Designing a minibinder against Endonuclease V

An arginine projects from a helix of Endonuclease V, and the starting binder gathers aromatic rings around it. Arginine offers two kinds of chemistry: a charged tip for hydrogen bonds and salt bridges, and a long stem and flat face for other side chains to rest against. Here we follow a 74-residue, three-helix minibinder as its side chains change at and around this site. All structures and binding effects described are computed predictions, not measurements.

The target sequence: MTRINCIPPSELTGPHLVAEYRELPRVFALVKAAIQRGETTADRRNPRAYTLGTGHVRFFYTRLSFLAKRQASLVAEMQARGYTPQFTATHELLIDIPPEWCCDWEPSNEAMAINRARIVERLRR

The starting binder: GDDEDDYYDLLESLSKEELNLYLKFFDEFYKIFMRIMKESGDEKDEEDIDELTDDFWDAFMKDFEEYIKELRKR

Folding the sequences together gives this model.
């Protein structure tokens, strides 16, 4: 599954930037489906910390304000590099999502280190 | 893991111009995907959605790879 990064988009290669832009909005659809199934923000499957393994996506289920801001940052970086993303109305991602799912998040130094290490490992292949 | 790595292999093989074409293809597929998810997601759990996403994604990547292959023949 494609990673959702937490480091600044300016640190991403073009391919990694495009990949995240593509995948990140999917989380909002997953959360809407989870709400319809009756899930709560306290679901035991939701990890408490950023991880690259199982639960990577579910960590973000309650941090949708972070994701919406991140998508806007991805779009801005893509535009600065001369890419032409068509989905630019990123504020619409939060429409109809209850506020208890829409928390912000400040990535810790540990989370960013985990993310940077994975990217370095990928690029050295 | 390994599936993720194969996935990035394609994107890393693309020129900047080809990545922009990828974005145009993806943005159109995203609209279709979101409509399908809205129509199907009401009755599906996370595993069903993941499987549908994987199938849809594989089809998209296959079509895009064919398009790029044809484009590069010139």
């Amino acid at each position: 599954m494609t990673r959702i990064n937490c480091i600044p988009p300016s640190e991403l290669t073009g391919p990694h930037l495009v990949a995240e832009y593509r995948e990140l909005p999917r989380v909002f659809a997953l959360v809407k489906a989870a709400i319809q199934r009756g899930e709560t923000t306290a679901d035991r499957r939701n990890p408490r910390a950023y991880t690259l393994g199982t639960g990577h996506v579910r960590f973000f289920y309650t941090r949708l304000s972070f994701l919406a801001k991140r998508q806007a940052s991805l779009v801005a970086e893509m535009q600065a590099r001369g890419y032409t993303p068509q989905f630019t109305a990123t504020h619409e991602l939060l429409i109809d999502i209850p506020p208890e799912w829409c928390c912000d998040w400040e990535p810790s130094n540990e989370a960013m280190a985990i993310n940077r290490a994975r990217i370095v490992e990928r690029l050295r292949r | 893991g390994d599936d993720e790595d194969d996935y990035y292999d394609l994107l890393e093989s693309l020129s900047k111009e080809e990545l922009n074409l990828y974005l145009k293809f993806f943005d159109e597929f995203y609209k279709i995907f979101m409509r399908i998810m809205k129509e199907s997601g009401d009755e599906k759990d996370e595993e069903d959605i993941d499987e549908l996403t994987d199938d849809f994604w594989d089809a998209f990547m296959k079509d895009f790879e064919e398009y790029i292959k044809e484009l590069r023949k010139r």

That arginine is the target's Arg22. In each round, a script makes substitutions in the working design, meaning the best binder so far.

Round 1 makes L19D and Y22L in the second helix. Binder Leu19 nestles against the target's Gly14, Pro15, Val18 and Tyr83, while binder Tyr22 touches target Val18 and Arg22 and hydrogen-bonds to the latter. Against the target, the variant is predicted to perform far worse than the working design, and it is dropped. No reliable bound structure emerges. Burying a charge in a greasy patch is a plausible cause, though losing the tyrosine may also matter.

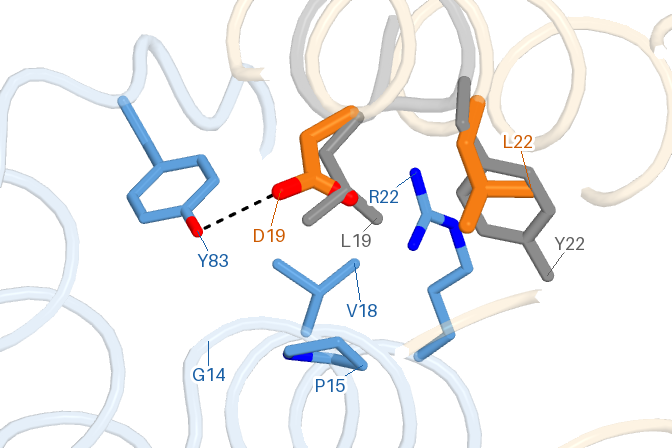
L19D and Y22L, with old side chains in gray, new ones in orange, and target Gly14, Pro15, Val18, Arg22 and Tyr83 in blue. Throughout, dashed lines are the polar contacts of just the one model drawn; the text counts only contacts that most of the models share.

Round 2 pairs E12F with D45E. Glu12, in the binder's first helix, touches target Pro15, hydrogen-bonds to His16 and forms a salt bridge with Arg122. Asp45, in a binder loop, grazes target Arg37. The binder is predicted to bind about as before, so neither is kept. Phe12 lies against target Pro15, His16, Arg122 and Leu123, and Glu45 finds no lasting partner. New packing may offset the lost polar bonds.

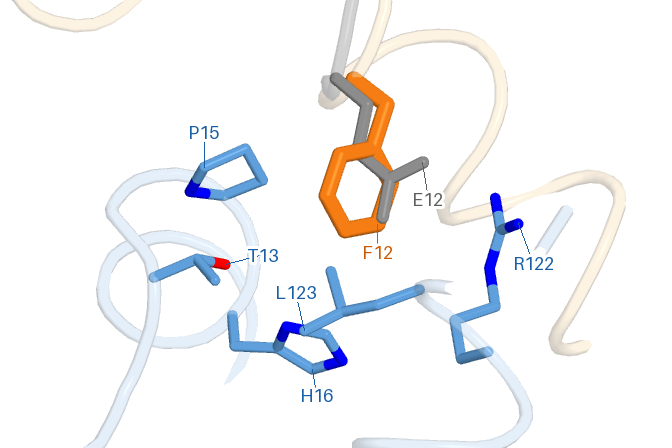
E12F beside target Pro15, His16, Arg122 and Leu123.

Round 3 tries K31Q, at a second-helix lysine that only brushes target Gln86. The bottom line on K31Q is that predicted binding is essentially unaffected, and the lysine stays. The glutamine makes no stable contact, although binder Trp57 now reaches target Arg26. Position 31 seems peripheral.

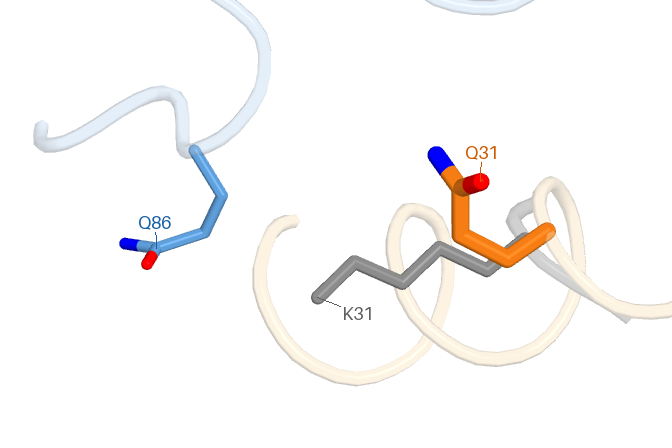
K31Q near target Gln86.

Round 4 moves next door with Y30M, where binder Tyr30 has only glancing contact with target Pro25. The modelled hold on the target is neither tighter nor looser, and Tyr30 remains. Methionine does not settle on the target, and there was probably little contact to lose.

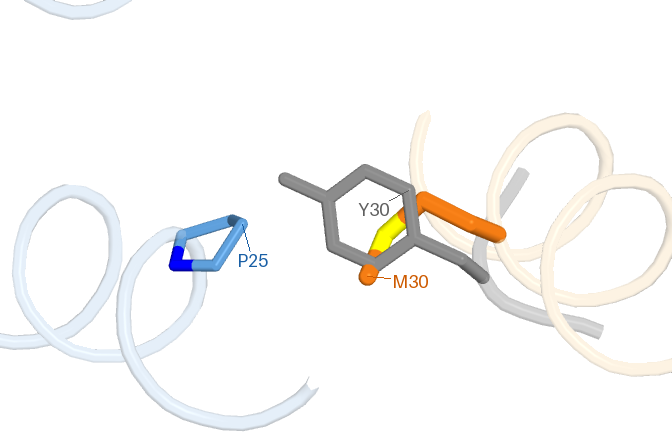
Y30M near target Pro25.

Round 5 combines E4Y and F26K. Glu4, in the binder's first helix, rests on target Arg3 and forms salt bridges with it and Arg118. Phe26, in the second, leans on target Tyr21 and Arg22. When introduced into this binder, the pair impairs predicted binding and is discarded. The complex is too uncertain to read contacts from, but removing an acid and adding a lysine probably both sit badly with an arginine-rich surface.

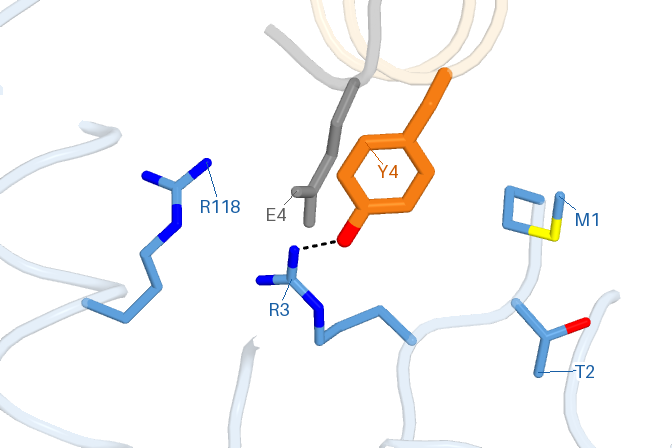
E4Y with target Met1, Thr2, Arg3 and Arg118.

Round 6 makes Y7F, removing the hydroxyl from a first-helix tyrosine that lies against target Arg22. In the Y7F variant, the computed interaction is preserved, and the working design is unchanged. Phe7 touches target Ala19 and Arg22, suggesting that the ring is sufficient here.

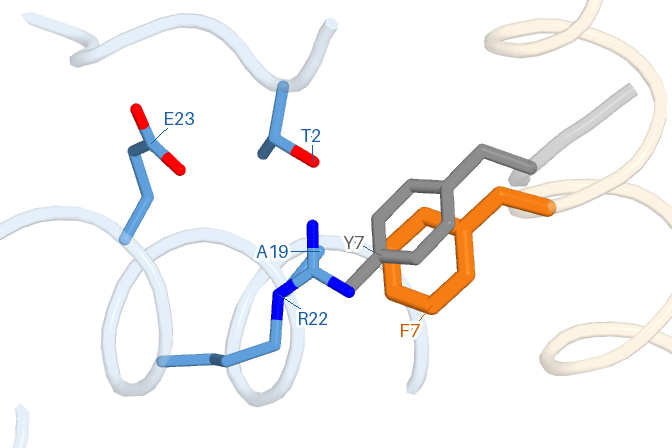
Y7F among target Thr2, Ala19, Arg22 and Glu23.

Round 7 brings Y8L and W57Q. Binder Tyr8 sits against target His16, Ala19 and Arg122, and Trp57, in the binder's third helix, against target Arg22. The variant is predicted to perform better than the working design, and both substitutions are carried forward. Leu8 fits against target Pro15, His16 and Arg122, while Gln57 hydrogen-bonds to target Glu23. Elsewhere, binder Asp2 gains a salt bridge to target Arg118, though binder Glu12 loses its hydrogen bond to His16. A smaller hydrophobe may fit more easily, and an amide suits a neighboring acid, but the two effects cannot be separated.

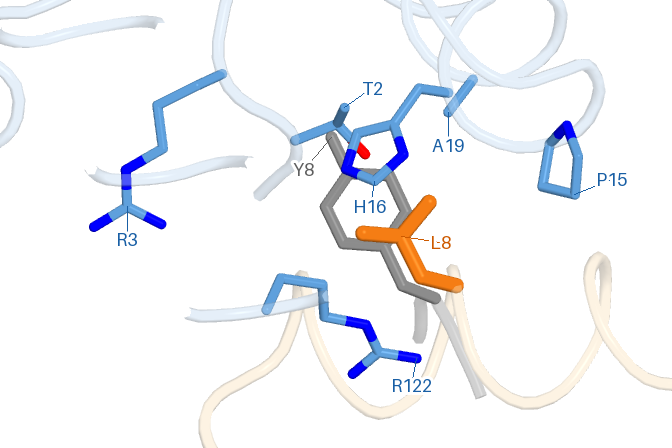
Y8L beside target Pro15, His16, Ala19 and Arg122.

Round 8 lengthens two first-helix acids with D5E and D9E. Both aspartates form salt bridges with target Arg122, and Asp5 also hydrogen-bonds to it through its backbone. The binder is expected to bind much as before, and the aspartates stay. Glu5 has no regular contact, and Glu9 only skims Arg122. These bridges apparently contribute little, perhaps because water competes for them.

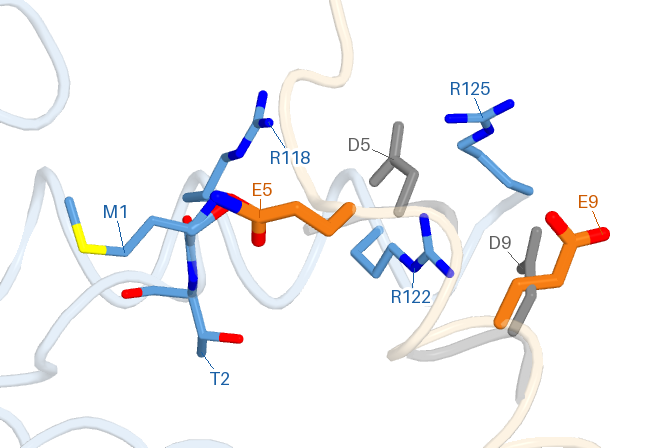
D5E and D9E near target Arg118, Arg122 and Arg125.

Round 9 tests L8S with L23Y. Binder Leu8 touches target Pro15, His16 and Arg122, and Leu23, in the second helix, sits among target Val18, Tyr21, Met78 and Tyr83. The bottom line is much poorer predicted binding, so both leucines are retained. The variant cannot be placed with confidence. Tyrosine may be too bulky for that hydrophobic pocket, and serine may be too small and polar to replace leucine's packing.

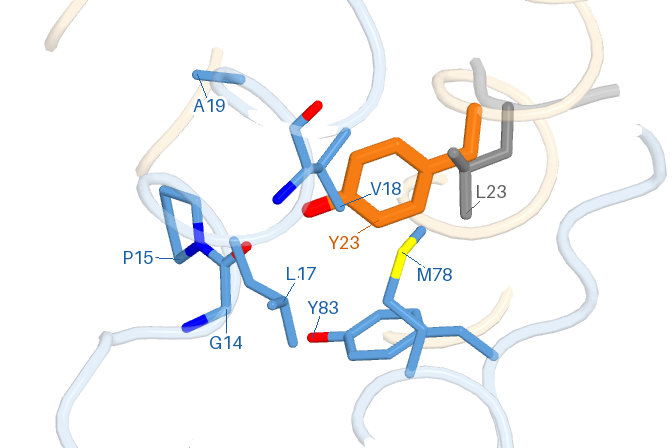
L23Y, with the variant laid onto the earlier design's pose, among target residues including Val18, Met78 and Tyr83.

Round 10 makes L19F alone. At this stage binder Leu19 contacts target Val18 and Tyr83. The predicted hold on the target is far looser, and the substitution is rejected. There is no trustworthy bound arrangement to inspect. Since phenylalanine is hydrophobic too, this result and the earlier aspartate variant suggest that the site selects for size and shape as well as greasiness.

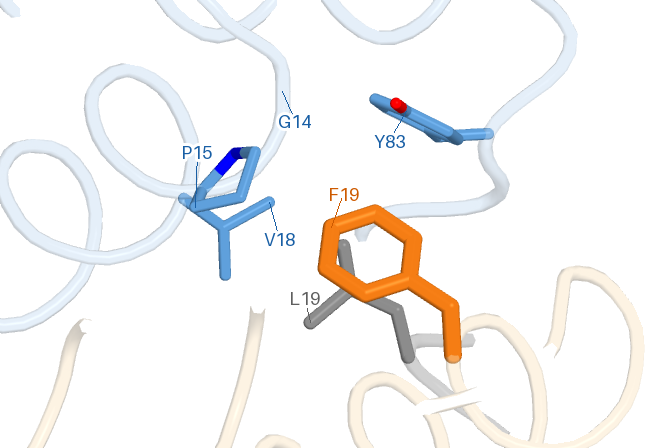
L19F with target Gly14, Pro15, Val18 and Tyr83.

Round 11 tries L11M, at a first-helix leucine that meets target Pro15, Val18 and Ala19. When introduced into this binder, L11M improves predicted binding, and it joins the working design. Met11 itself rests only on Pro15, but its neighbors shift. Binder Leu19 picks up target Gly14 and Pro15, binder Leu23 trades target Val18 for Pro85, and binder Asn20 loses a hydrogen bond to target Thr84. The flexible, unbranched methionine may let the hydrophobic cluster settle more comfortably.

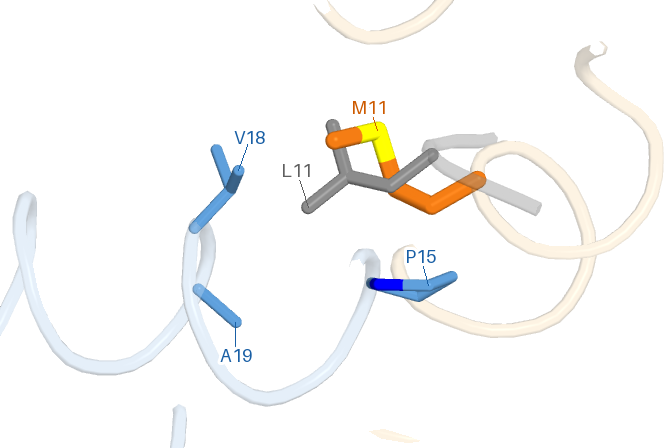
L11M beside target Pro15, Val18 and Ala19.

Round 12 makes D45S and E46A, where a loop enters the third helix. Binder Asp45 just reaches target Gln36, and Glu46 lies along target Ala29, Lys32 and Ala33. In this variant, the computed interaction is greatly strengthened, and both substitutions are adopted. Ser45 touches target Arg37, and Ala46 rests on target Leu30. Farther away, binder Met11 reaches target Arg22, binder Asn20 regains its bond to Thr84, and the backbone of binder Lys24 bonds to target Gln86. Small, neutral side chains may let this end sit closer to a largely nonpolar stretch of helix, though neither substitution can be credited alone.

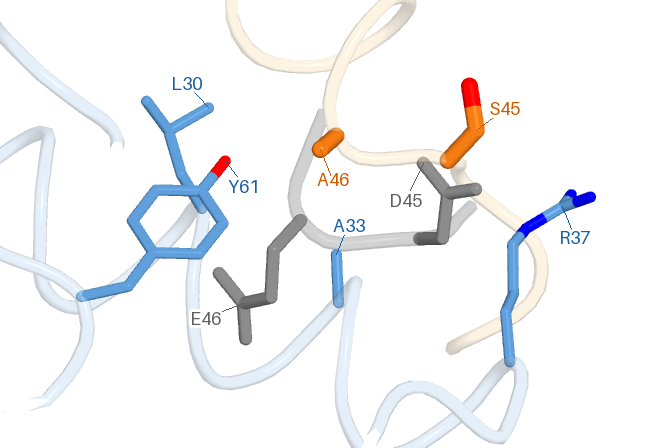
E46A and D45S, with the old binder laid onto the new pose, near target Leu30, Ala33, Arg37 and Tyr61.

Round 13 combines Y22L and F26D. Both binder rings lie against target Arg22, and Tyr22 also hydrogen-bonds to it and touches target Val18. The variant is predicted to perform worse than the working design and is set aside. Leu22 still meets Arg22 but loses the hydrogen bond and Val18, while Asp26 forms a salt bridge with Arg22. Charge pairing apparently cannot make up for what the rings supply.

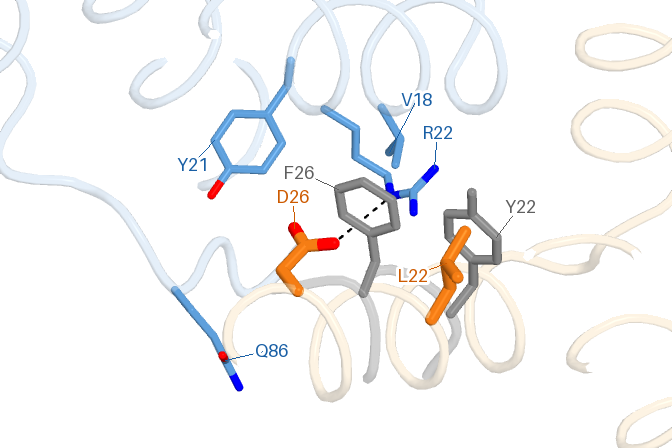
Y22L and F26D with target Val18, Tyr21, Arg22 and Gln86.

Round 14 pairs D42R with I49E. Binder Asp42 is in a loop with no consistent target contact, while Ile49, in the third helix, covers target Ala29 and Leu30. The binder is now predicted to bind far less readily, so neither is kept. Neither new residue engages the target, and binder Met11 loses target Ala19 and Arg22. Putting a charge in place of a hydrophobic contact is the likelier cause, although the new arginine could contribute.

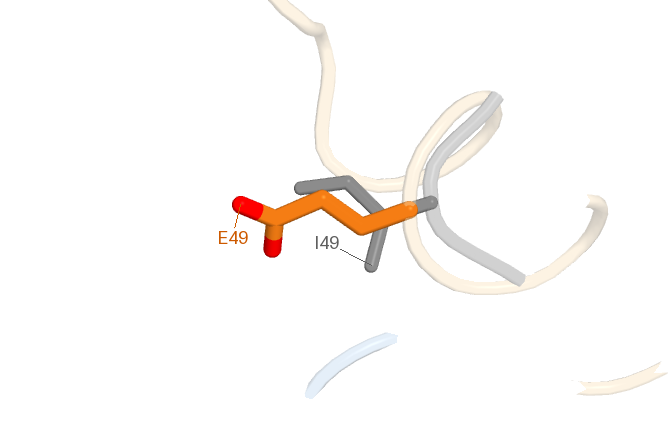
I49E, with the old binder laid onto the new pose and no target residue close enough to draw.

Round 15 makes D27E in the second helix. Binder Asp27 touches target Tyr21 and Gln86, hydrogen-bonding to the tyrosine and to the glutamine's backbone. The bottom line on D27E is poorer predicted binding, and Asp27 stays. Glu27 keeps those contacts and even adds a bond to the backbone of target Phe87, so its own contacts do not explain the result. Binder Met11 loses target Ala19 and Arg22, hinting that the extra length displaces packing elsewhere.

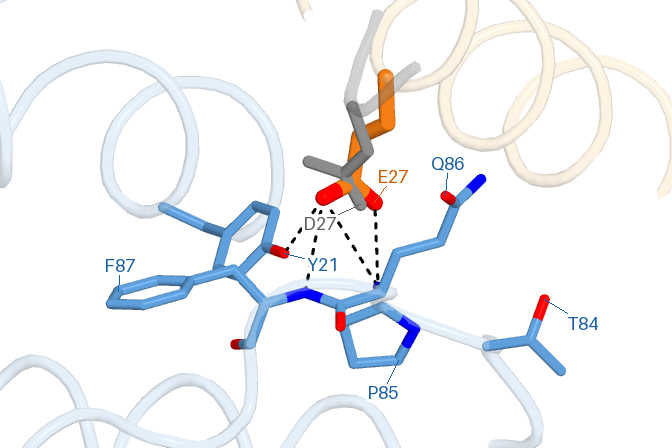
D27E among target Tyr21, Thr84, Pro85, Gln86 and Phe87.

Round 16 tests E4D with Y22L. Binder Glu4 now touches target Thr2 and Arg3, bonds to the Arg3 backbone and pairs with Arg118. Binder Tyr22 still holds target Val18 and Arg22. The modelled grip becomes far looser, and the pair is dropped. Asp4 makes only a salt bridge to Arg3, and Leu22 has no lasting contact. Both replacements may lack the necessary reach.

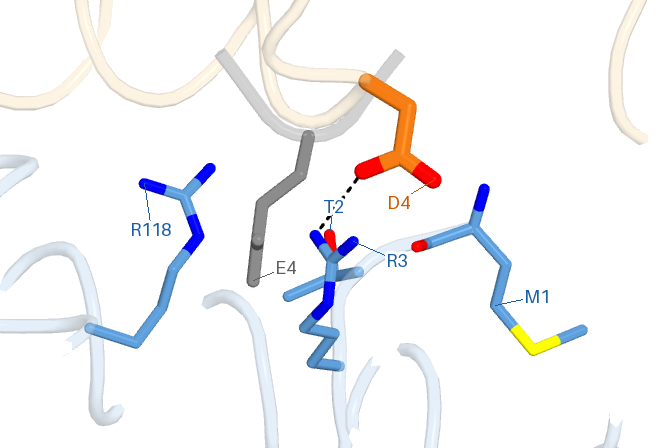
E4D beside target Met1, Thr2, Arg3 and Arg118.

Round 17 tries G1S at the binder's tip, where Gly1 shares a backbone hydrogen bond with target Met1. When introduced, G1S has no appreciable effect on predicted binding and is not adopted. Ser1 lets go of the target, while binder Glu28 gains a hydrogen bond to target Gln86. The terminal contact looks dispensable.

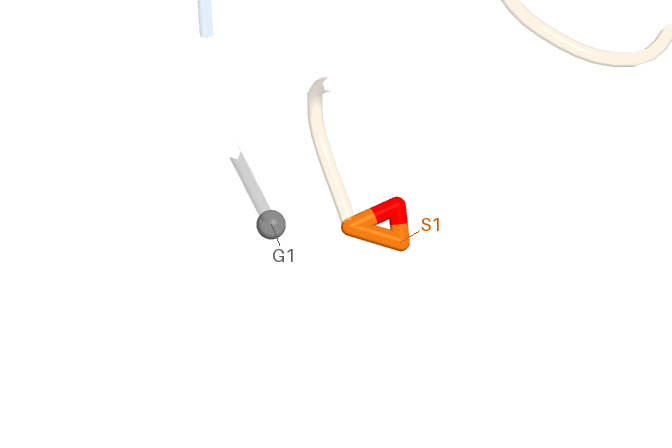
G1S, with no target residue close enough to draw.

Round 18 makes D27F, replacing the aspartate that bonds to target Tyr21 and the Gln86 backbone. In the D27F variant, the predicted interaction is weakened, so the aspartate remains. Phe27 spreads over target Tyr21, Arg22, Pro25 and Phe87, but the hydrogen bonds are gone, and binder Met11 again loses target Ala19 and Arg22. Taken with D27E, this suggests that a longer side chain here disturbs the fit, whether charged or hydrophobic.

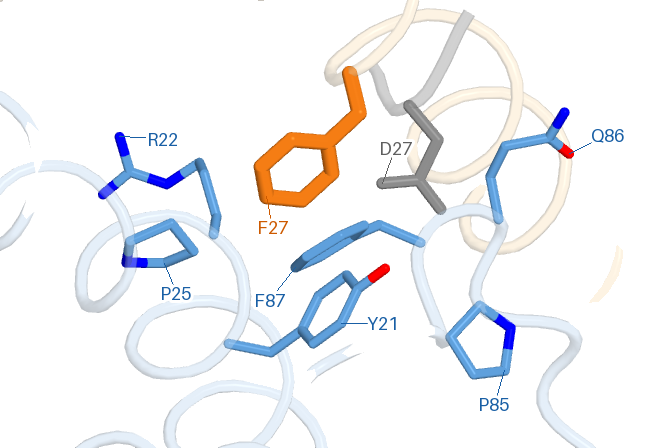
D27F with target Tyr21, Arg22, Pro25, Gln86 and Phe87.

Round 19 combines D9S and Y30M. Binder Asp9 forms a salt bridge with target Arg122, and binder Tyr30 lightly brushes target Arg26. The variant is predicted to perform worse than the working design and is discarded. Ser9 hydrogen-bonds to Arg122 and Met30 meets target Phe87, but binder Tyr22 loses its packing against target Arg22, and binder Glu4 its bond to the Arg3 backbone. Y30M was neutral earlier, as was the variant carrying D9E, which points tentatively to the lost negative charge. The binder has changed since then, however, so the methionine may share the blame.

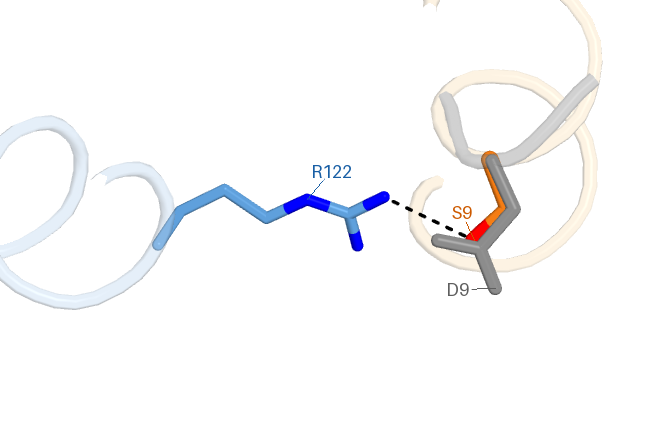
D9S next to target Arg122.

The best design is the one from round 12, carrying Y8L, L11M, D45S, E46A and W57Q. It is predicted to bind far better than the starting binder, and its interface is modelled with confidence.

The final sequence: GDDEDDYLDLMESLSKEELNLYLKFFDEFYKIFMRIMKESGDEKSAEDIDELTDDFQDAFMKDFEEYIKELRKR

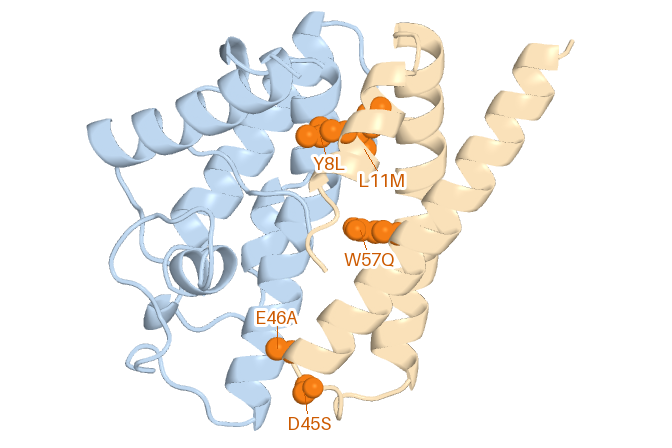
The whole final complex, with the target in pale blue, the binder in pale orange and the side chains that differ from the start as orange spheres.

The predictions favor a closely fitted hydrophobic center. Binder Leu19 and Leu23 cover the surface formed by target Pro15, Val18, Tyr21, Met78 and Tyr83, with a flexible Met11 and a compact Leu8 alongside. Variants that put an aromatic ring at 19 or 23, or a charge at 19, fare much worse, though only L19F is tested alone. Around target Arg22, they favor rings at binder positions 7, 22 and 26. Tyrosine or phenylalanine serves at 7, while the evidence for Tyr22 and Phe26 comes from paired substitutions. At binder position 27, they favor a short aspartate bonded to target Tyr21 and the Gln86 backbone.

Toward the edges, the predictions favor small, neutral residues at binder positions 45 and 46 and a hydrophobic Ile49 over target Ala29 and Leu30. They also lean toward keeping the first helix acidic, with Glu4 reaching target Arg118 and an acid at 9 facing target Arg122. What they suggest avoiding is charge on the hydrophobic patches, loss of the rings around target Arg22, and extra bulk where the fit is already close, even when it adds contacts.